Designing a nanobody against a Paenibacillus acetyltransferase

This site on a Paenibacillus acetyltransferase mixes hydrophobic side chains with charged groups and exposed backbone, spread over strands and loops. A binder must cover the greasy parts while offering partners to the polar groups it takes out of water.

Target sequence: MEGISPEFQQRFSTFGPGSLIVLKTDINCPEKVAIGRNVLIQENSWFTVVHPGKEEPPAISIGDGCSCSRNLIITAANSVTLEDNVIVGPDVYIADTNHQYRQIGIPIRDQWITTASHQVRIGAGSELGAHCVVVGNVTIGKGCRVTPNSVVTRDLPDYCIAAGNPARVVNVYDPEAGVWQLPGEG

Starting nanobody: QVQLVESGGGLVQPGGSLRLSCAASGFTSSFFGAGWYRQAPGKQRELVARFISGEDIDYADSVKGRFTISGDNAKNTVYLQMNSLKPEDTAVYYCNAFVPSSERPGALRSYWGQGTQVTVSS

Folding the sequences together gives this model.
């Protein structure tokens, strides 16, 4: 298992000690990618920064202790952040952008991606199961478990379990009662 | 494979005009996004103008009213018409485009051209 070279690591905005990005990888703008400490990213990662030209915070940030399985795709037009200790299963797709769709009579392929100020943030300690999709303007809270094959397009609260396409909260921690519960009316 | 080739740069006097072209080859799909950037010596590359599909064109404030981006999807070509040029516009101008990756389904690949020099001086 061979990682990216020290020379390539130096191009990153940050590349923390103990971290490994396994070859093969495709990262178009490492200068806008921040990798924390003790991060593992398995093979075939593909990170695309859409707007490389401005002095701004990193477009892609991977917090300390994150473990991402193989075939991860991240596309960041503005900001995609995995907070500390996030686990990402294989074949996960994360993007803070999508094609426009609202123009009637124009094929969606010709309605280019939005460059609006969407963001994706995945809270500390959360897990994305295999084949999950997170797309659009989404905050997933801390300590969440998103079950495999789920499509997350809306915010998830802290300490929940979510599933489905589109993903819905199927269980949530109640800190007052100290237990996990089914969502209320919804 | 996708290649982007810029042309149309050169030396021009203040107040003059130039038209830059960026021709894409090696694929048959429309761009997902495309634009023009520039870099003066010792400075960071900065946005000049970019297409936002469907509605808006994003221009740098310093070029609004003077520069116009346009495209010809049938020729896979993007243009930058630069009018009322100033010495401050002196830079290497780069075309950037995003297309679907042929190597990884679902991913985008970013391409830059080699750059074309624009020099505005008397």
């Amino acid at each position: 298992m061979e990682g990216i070279s020290p020379e390539f690591q130096q191009r990153f905005s940050t590349f923390g000690p103990g971290s490994l990005i396994v070859l093969k990888t495709d990262i178009n703008c490492p200068e806008k990618v921040a990798i924390g400490r003790n991060v593992l990213i398995q093979e075939n990662s593909w990170f695309t920064v859409v707007h490389p030209g401005k002095e701004e915070p990193p477009a892609i940030s991977i917090g300390d202790g994150c473990s991402c399985s193989r075939n991860l795709i991240i596309t960041a037009a503005n900001s995609v952040t995995l907070e500390d200790n996030v686990i990402v299963g294989p074949d996960v797709y994360i993007a803070d952008t999508n094609h426009q769709y609202r123009q009637i009579g124009i094929p969606i392929r010709d309605q280019w991606i939005t460059t609006a100020s969407h963001q994706v943030r995945i809270g500390a300690g959360s897990e994305l199961g295999a084949h999950c999709v997170v797309v659009g303007n989404v905050t997933i809270g801390k300590g969440c478990r998103v079950t495999p094959n789920s499509v997350v397009t809306r915010d998830l609260p802290d300490y929940c379990i979510a599933a489905g396409n589109p993903a819905r909260v199927v269980n949530v921690y109640d800190p007052e009662a100290g237990v996990w519960q089914l969502p209320g009316e919804g | 494979q996708v290649q982007l080739v810029e042309s149309g740069g050169g030396l021009v006097q203040p107040g003059g005009s130039l038209r830059l072209s960026c021709a894409a080859s090696g694929f048959t799909s429309s761009f997902f996004g495309a634009g023009w950037y520039r870099q003066a010596p010792g400075k960071q590359r900065e946005l000049v103008a970019r297409f936002i599909s469907g509605e808006d064109i994003d221009y740098a404030d310093s070029v609004k009213g003077r520069f116009t981006i346009s495209g010809d999807n049938a020729k896979n070509t993007v243009y930058l018409q630069m009018n009322s040029l100033k010495p401050e516009d002196t830079a290497v101008y780069y075309c950037n485009a995003f297309v679907p990756s042929s190597e990884r389904p679902g991913a985008l690949r970013s391409y830059w051209g080699q750059g074309t020099q624009v020099t505005v001086s008397s």

All structures and outcomes here are computed, and none has been checked by experiment. Numbering is sequential along each chain, with no antibody scheme. Residues belong to the nanobody unless marked as the target's. Each round makes several swaps in the current lead, the best design so far, so an outcome belongs to the whole set.

Round 1. Problem: Arg104, in the CDR3 binding loop, hydrogen-bonds to the backbone of target Asn44 and Asn71 and lies against target Trp46 and Ile73. Ala34 and Gly54 make no lasting contact. What follows from p.Ala34Ser, p.Gly54Lys and p.Arg104Val? Solution: The variant comes out far behind in the prediction, with no reliable placement on the target. Valine cannot make arginine's side-chain hydrogen bonds, which may contribute.

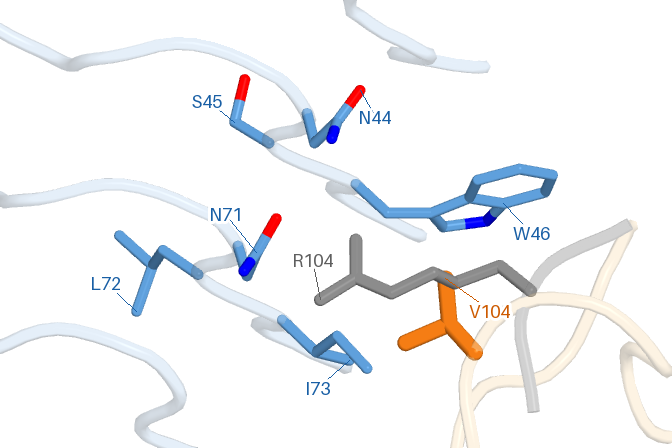
The p.Arg104Val swap is overlaid near target Asn44, Trp46 and Asn71, with the old side chain gray, the new one orange and target residues blue. In every panel, a dashed line is a polar contact in that particular model; some don't hold up in repeat predictions, and the text doesn't count them.

Round 2. Problem: Phe98 and Leu108 share target Thr48, while Ile52 grazes target Trp112 and Glu103 grazes target Trp46. How do p.Ile52Val, p.Phe98Trp, p.Glu103Phe and p.Leu108Ile fare? Solution: They are predicted to impair binding severely. The new contacts are uncertain, but tryptophan and a beta-branched isoleucine may fit this strand poorly.

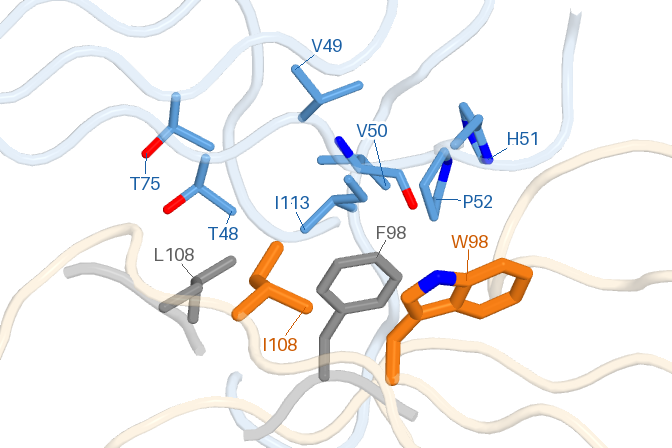
Shown are p.Phe98Trp and p.Leu108Ile beside target Thr48 and Val50.

Round 3. Problem: In CDR1, Ser30 brushes target Arg109 and Phe32 rests on target His99 and Ile113. Ala107 meets target Trp46 and Ile73. What do p.Ser30Asp, p.Phe32Trp and p.Ala107Val do? Solution: The prediction puts them far behind, without a settled pose. Enlarging two already packed side chains could crowd the interface.

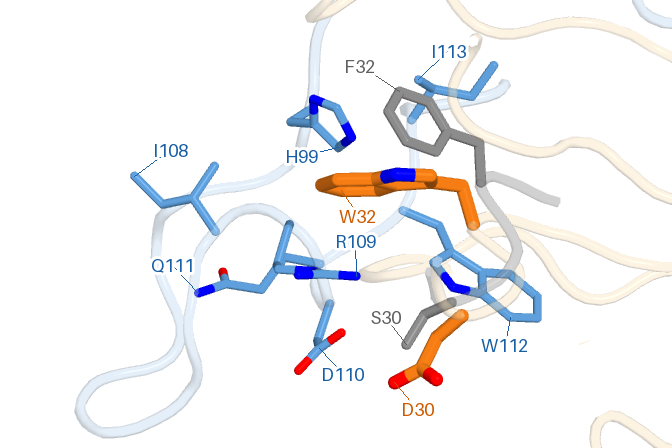
An overlay shows p.Phe32Trp and p.Ser30Asp with target His99, Arg109 and Ile113.

Round 4. Problem: Phe32, Ser53, Phe98 and Ser101 touch target His99, Trp112, Val50 and Trp46, respectively. What comes of p.Phe32Tyr, p.Ser53Leu, p.Phe98Leu and p.Ser101Ala? Solution: This set comes out behind in the prediction, and the starting design remains the current lead. No dependable contacts emerge to explain why.

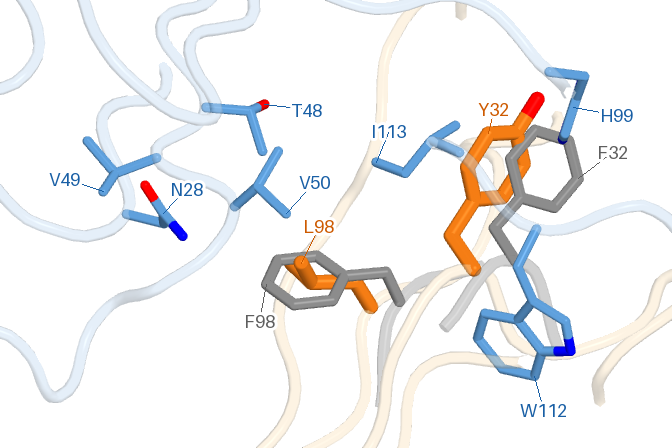
Target Val50, His99 and Ile113 accompany p.Phe98Leu and p.Phe32Tyr.

Round 5. Problem: Gly33 has no regular partner, Ser53 in CDR2 touches target Trp112, and Phe98 covers target Thr48 and Val50. How do p.Gly33Ser, p.Ser53Asn and p.Phe98Ile fare? Solution: They are predicted to improve binding greatly, and all three enter the current lead. Ser33 meets target Ile113, Asn53 meets target Gln100, and Ile98 keeps target Val50. Backbone-to-backbone hydrogen bonds now join Phe32 to target Ile113 and Ile52 to target Thr115, while Ala34 reaches target Trp112. Together, the swaps probably seat CDR1 and CDR2 closer to this target loop.

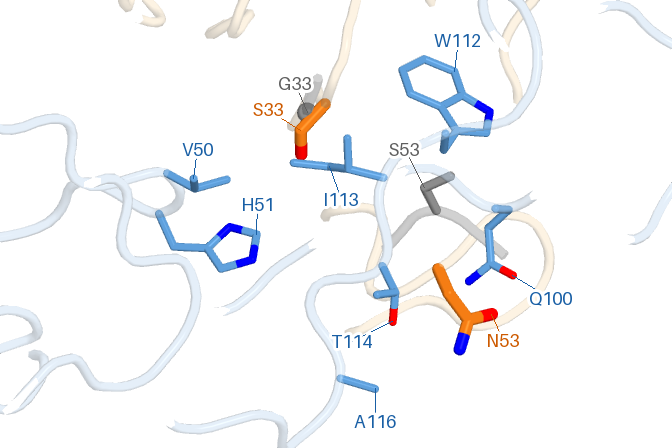
An overlay shows p.Ser53Asn and p.Gly33Ser with target Gln100, Trp112 and Ile113.

Round 6. Problem: Phe31, Ser33 and Asn53 touch target Trp112, Ile113 and Gln100, respectively, and Arg109 forms a salt bridge with target Asp26. What follows from p.Phe31Trp, p.Ser33Tyr, p.Asn53Tyr and p.Arg109Leu? Solution: In the prediction, the variant falls far behind and cannot be placed with confidence. Leucine cannot keep the salt bridge, and three bulkier side chains may overfill the space along the target loops.

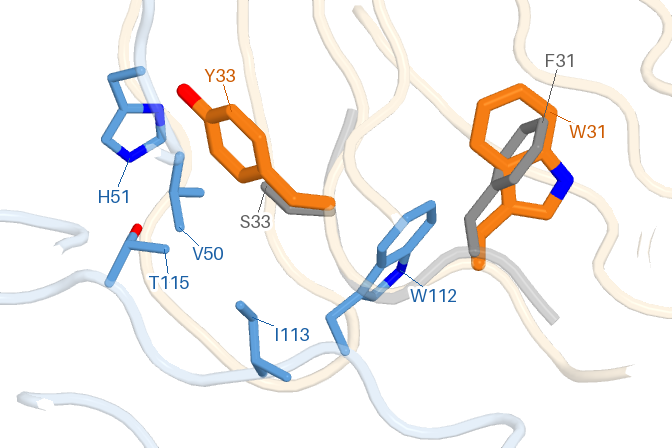
Here p.Ser33Tyr and p.Phe31Trp are overlaid near target Trp112 and Ile113.

Round 7. Problem: Ile52 lies on target Thr115 and Ala116, and Ser101 on target Trp46. The Leu108 backbone hydrogen-bonds to target Trp46 and Thr48. What do p.Ile52Leu, p.Ser101Asn and p.Leu108Asp do? Solution: They are predicted to impair binding greatly, leaving the pose unresolved. One possible cost is stripping water from aspartate where leucine had packed.

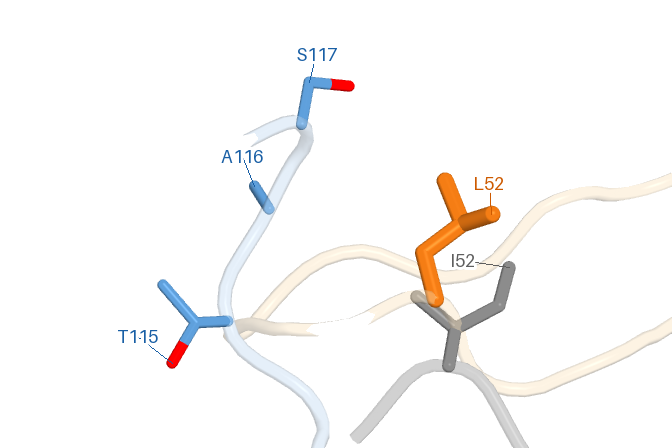
The view shows p.Ile52Leu beside target Thr115 and Ala116.

Round 8. Problem: Arg50 touches target His51, and Phe51 target Trp112. Glu103 skims target Trp46, while Arg104 bonds to target backbone nearby. What comes of p.Arg50Glu, p.Phe51Tyr, p.Glu103Arg and p.Arg104Tyr? Solution: The set lands far behind in the prediction, with no trustworthy geometry. Either charge reversal could matter, and tyrosine probably cannot reproduce the hydrogen bonds of Arg104.

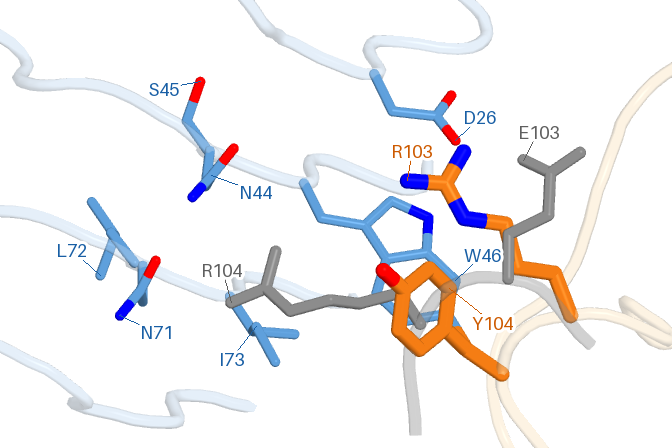
Target Asp26, Trp46 and Asn71 accompany p.Arg104Tyr and p.Glu103Arg.

Round 9. Problem: Arg50 leans on target His51, Gly54 grazes target Gln100 and Trp112, and Asn96 meets target Pro52. How do p.Arg50Glu, p.Gly54Ser and p.Asn96Gln fare? Solution: They are predicted to impair binding sharply. Glu50 hydrogen-bonds to target His51, Ser54 makes only glancing contact, and Gln96 keeps target Pro52. However, target Ile113 loses its backbone bond to Phe32 and its packing with Ser33. Those losses plausibly outweigh the new bond.

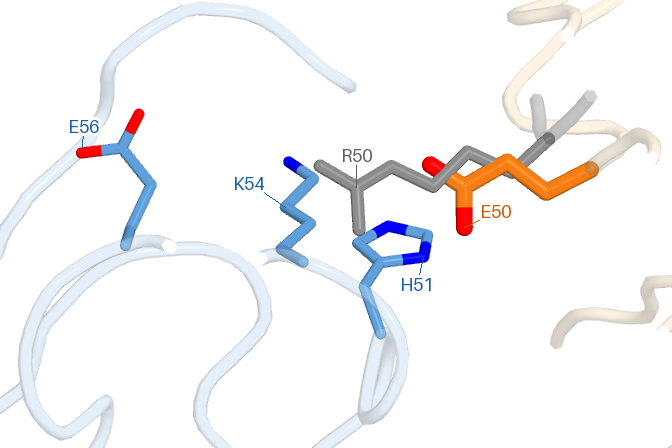
Shown is p.Arg50Glu with target His51, Lys54 and Glu56.

Round 10. Problem: Ser33 and Ala34 sit against target Ile113 and Trp112, while Ser101 and Arg104 both touch target Trp46. What follows from p.Ser33Ala, p.Ala34Asp, p.Ser101Asn and p.Arg104Ser? Solution: The prediction leaves this variant far behind, its orientation uncertain. Aspartate may be unwelcome against the tryptophan ring, and serine is probably too short to reach the target backbone as Arg104 does.

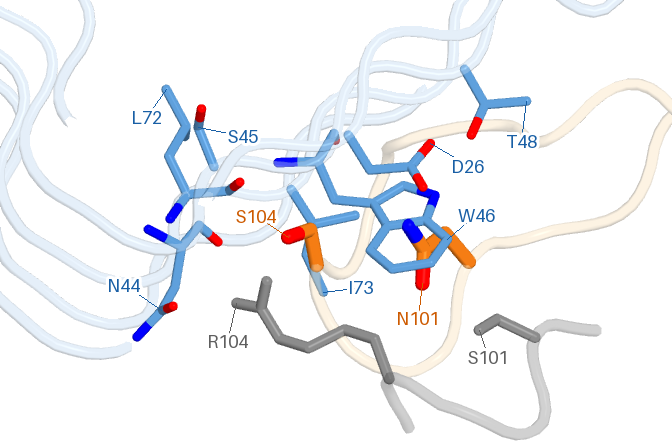
An overlay shows p.Arg104Ser and p.Ser101Asn near target Asn44, Trp46 and Ile73.

Round 11. Problem: Phe31 rests on target Trp112, which Gly54 only brushes. Ser101 and the Leu108 backbone engage target Trp46. What do p.Phe31Leu, p.Gly54Ile, p.Ser101Lys and p.Leu108Met do? Solution: Binding is predicted to be badly impaired, and no clear pose emerges. Losing an aromatic contact or glycine's flexibility might contribute.

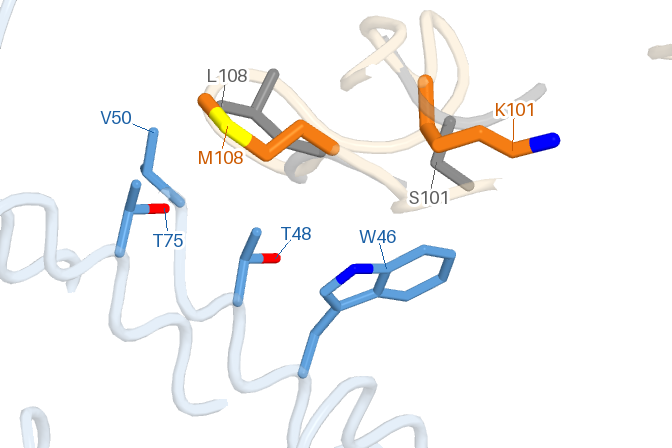
Here p.Leu108Met and p.Ser101Lys appear beside target Trp46 and Thr48.

Round 12. Problem: In CDR3, Ile98, Ala107, Leu108 and Arg109 contact target Val50, Ile73, Thr48 and Asp26, respectively. What comes of p.Ile98Val, p.Ala107Arg, p.Leu108Ser and p.Arg109Tyr? Solution: They come out far behind in the prediction, without reliable contacts. Plausible costs include a long, charged side chain on a hydrophobic patch and the loss of a salt bridge.

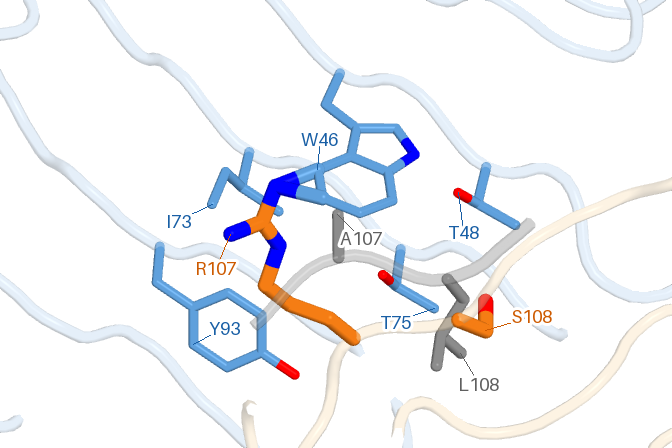
Target Trp46, Thr48 and Ile73 accompany p.Leu108Ser and p.Ala107Arg.

Round 13. Problem: Asn53 touches target Gln100, Gly54 skims target Trp112, Asn96 meets target Pro52, and Ser110 meets target Asn28. What follows from p.Asn53Ser, p.Gly54Asn, p.Asn96Met and p.Ser110Asp? Solution: The variant comes out ahead in the prediction and becomes the current lead, with all four swaps. Asn54 hydrogen-bonds to target Trp112, as Asp110 does to target Asn28. Met96 stays on target Pro52, and the restored Ser53 makes only light contact. Elsewhere, Arg50 gains a salt bridge with target Glu55, and Ser30 and Tyr37 bond to target backbone. The added polar pairings probably account for the gain.

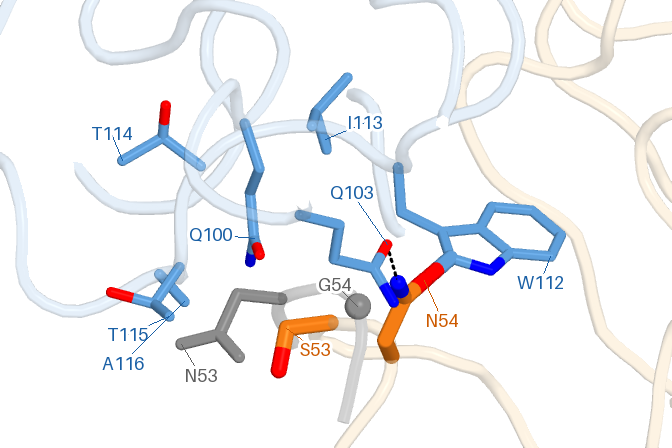
Shown are p.Asn53Ser and p.Gly54Asn with target Gln100 and Trp112.

Round 14. Problem: Ser33 now only grazes target Ile113. Phe51 touches target Trp112, Ile98 touches target Val50, and the Leu108 backbone bonds to target Trp46 and Thr48. How do p.Ser33Thr, p.Phe51Leu, p.Ile98Asp and p.Leu108Trp fare? Solution: They are predicted to impair binding heavily. Thr33 bonds to target His51, Leu51 keeps its partner, and Trp108 spreads across more surface. Yet Asp98 scarcely reaches target Val50, and Phe32 loses its backbone bond. Extra bulk may displace CDR1, and a carboxylate is a poor match for valine.

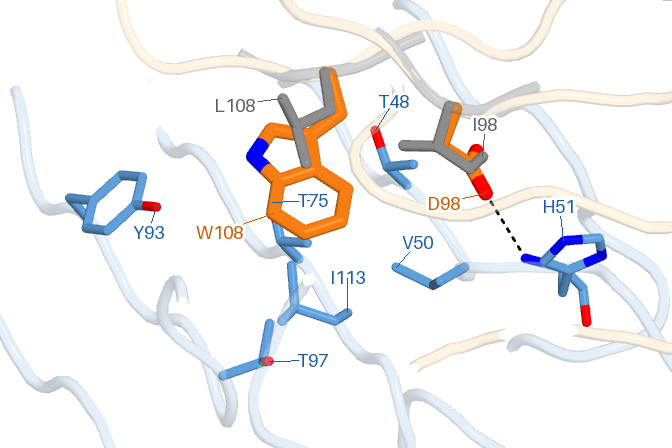
Here p.Leu108Trp and p.Ile98Asp appear with target Thr48, Val50 and Ile113.

Round 15. Problem: Ser30 hydrogen-bonds to target Arg109 and Asp110, Phe31 lies on target Trp112, Ser33 brushes target Ile113, and the Leu108 backbone bonds to target Thr48. What do p.Ser30Tyr, p.Phe31Tyr, p.Ser33Pro and p.Leu108Ile do? Solution: The prediction places them far behind. Every new side chain packs against the target, but Tyr30 lacks serine's hydrogen bonds, and Phe32 loses both its bond and its packing with target Ile113. Proline's rigidity or tyrosine's bulk may distort CDR1.

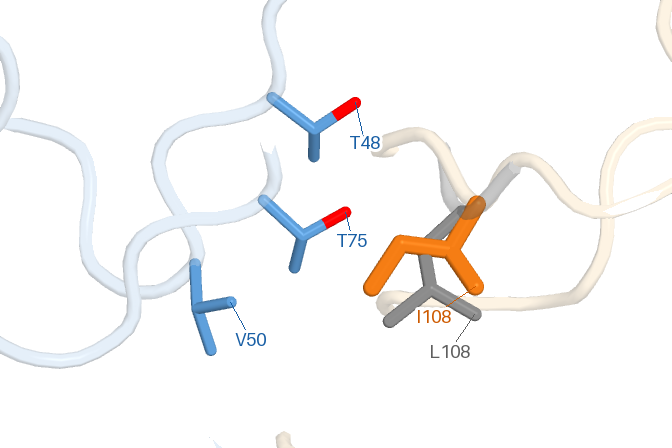
The view shows p.Leu108Ile beside target Thr48, Val50 and Thr75.

Round 16. Problem: Phe51 meets target Trp112, Ile98 meets target Val50, Glu103 sits near the like-charged target Asp26, and the Leu108 backbone bonds to target Trp46 and Thr48. What comes of p.Phe51Leu, p.Ile98Leu, p.Glu103Gln and p.Leu108Asp? Solution: This set is predicted to impair binding greatly and yields no dependable pose. Glutamine should ease the repulsion, but altered packing and the new charge at position 108 may outweigh any benefit.

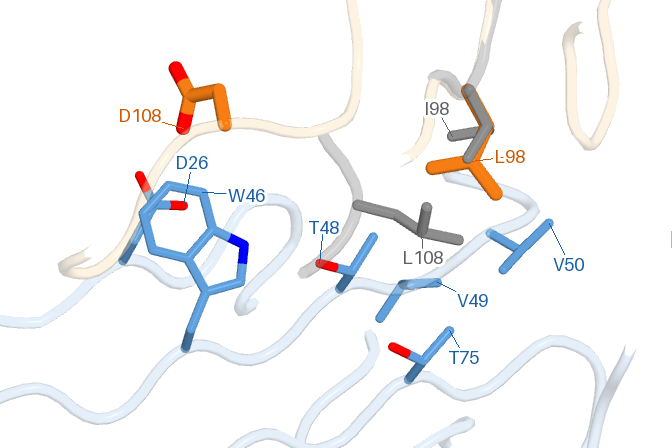
An overlay shows p.Leu108Asp and p.Ile98Leu near target Trp46, Thr48 and Val50.

The best design overall comes from round 13 and is far ahead of the start in the prediction. It carries p.Gly33Ser, p.Gly54Asn, p.Asn96Met, p.Phe98Ile and p.Ser110Asp, and its interface is modelled with confidence.

Final nanobody: QVQLVESGGGLVQPGGSLRLSCAASGFTSSFFSAGWYRQAPGKQRELVARFISNEDIDYADSVKGRFTISGDNAKNTVYLQMNSLKPEDTAVYYCMAIVPSSERPGALRDYWGQGTQVTVSS

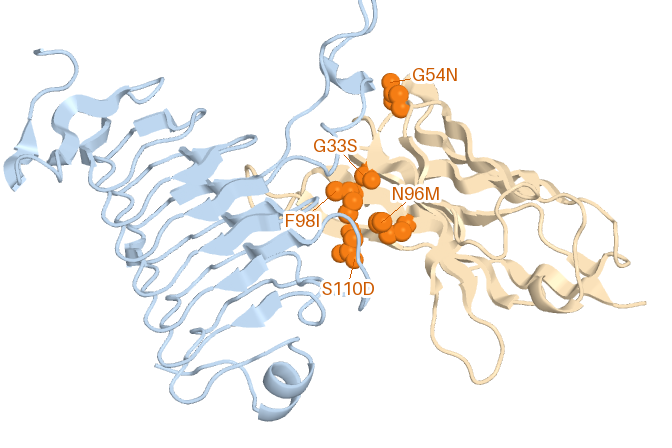
The whole complex shows the target in pale blue and the nanobody in pale orange, with side chains that differ from the start as orange spheres.

Against this target, the predictions favor a binder that holds both target tryptophans. Around target Trp112 and Ile113, they favor aromatic Phe31, Phe32 and Phe51, small polar Ser30 and Ser33, and hydrogen-bonding Asn54. Around target Trp46, they favor small Ser101 and Ala107, Leu108 with its backbone bonds, Arg104 reaching the target backbone, and Arg109 paired with target Asp26. Hydrophobic Met96 and Ile98 cover target Pro52 and Val50, while Arg50 and Asp110 supply polar partners for target Glu55 and Asn28.

The predictions disfavor sets that remove these arginines, put aspartate at 34, 98 or 108, or enlarge CDR1 side chains. Extra packing does not appear to compensate when the backbone bond between Phe32 and target Ile113 is lost. Since no swap is tested alone, each of these preferences remains an inference.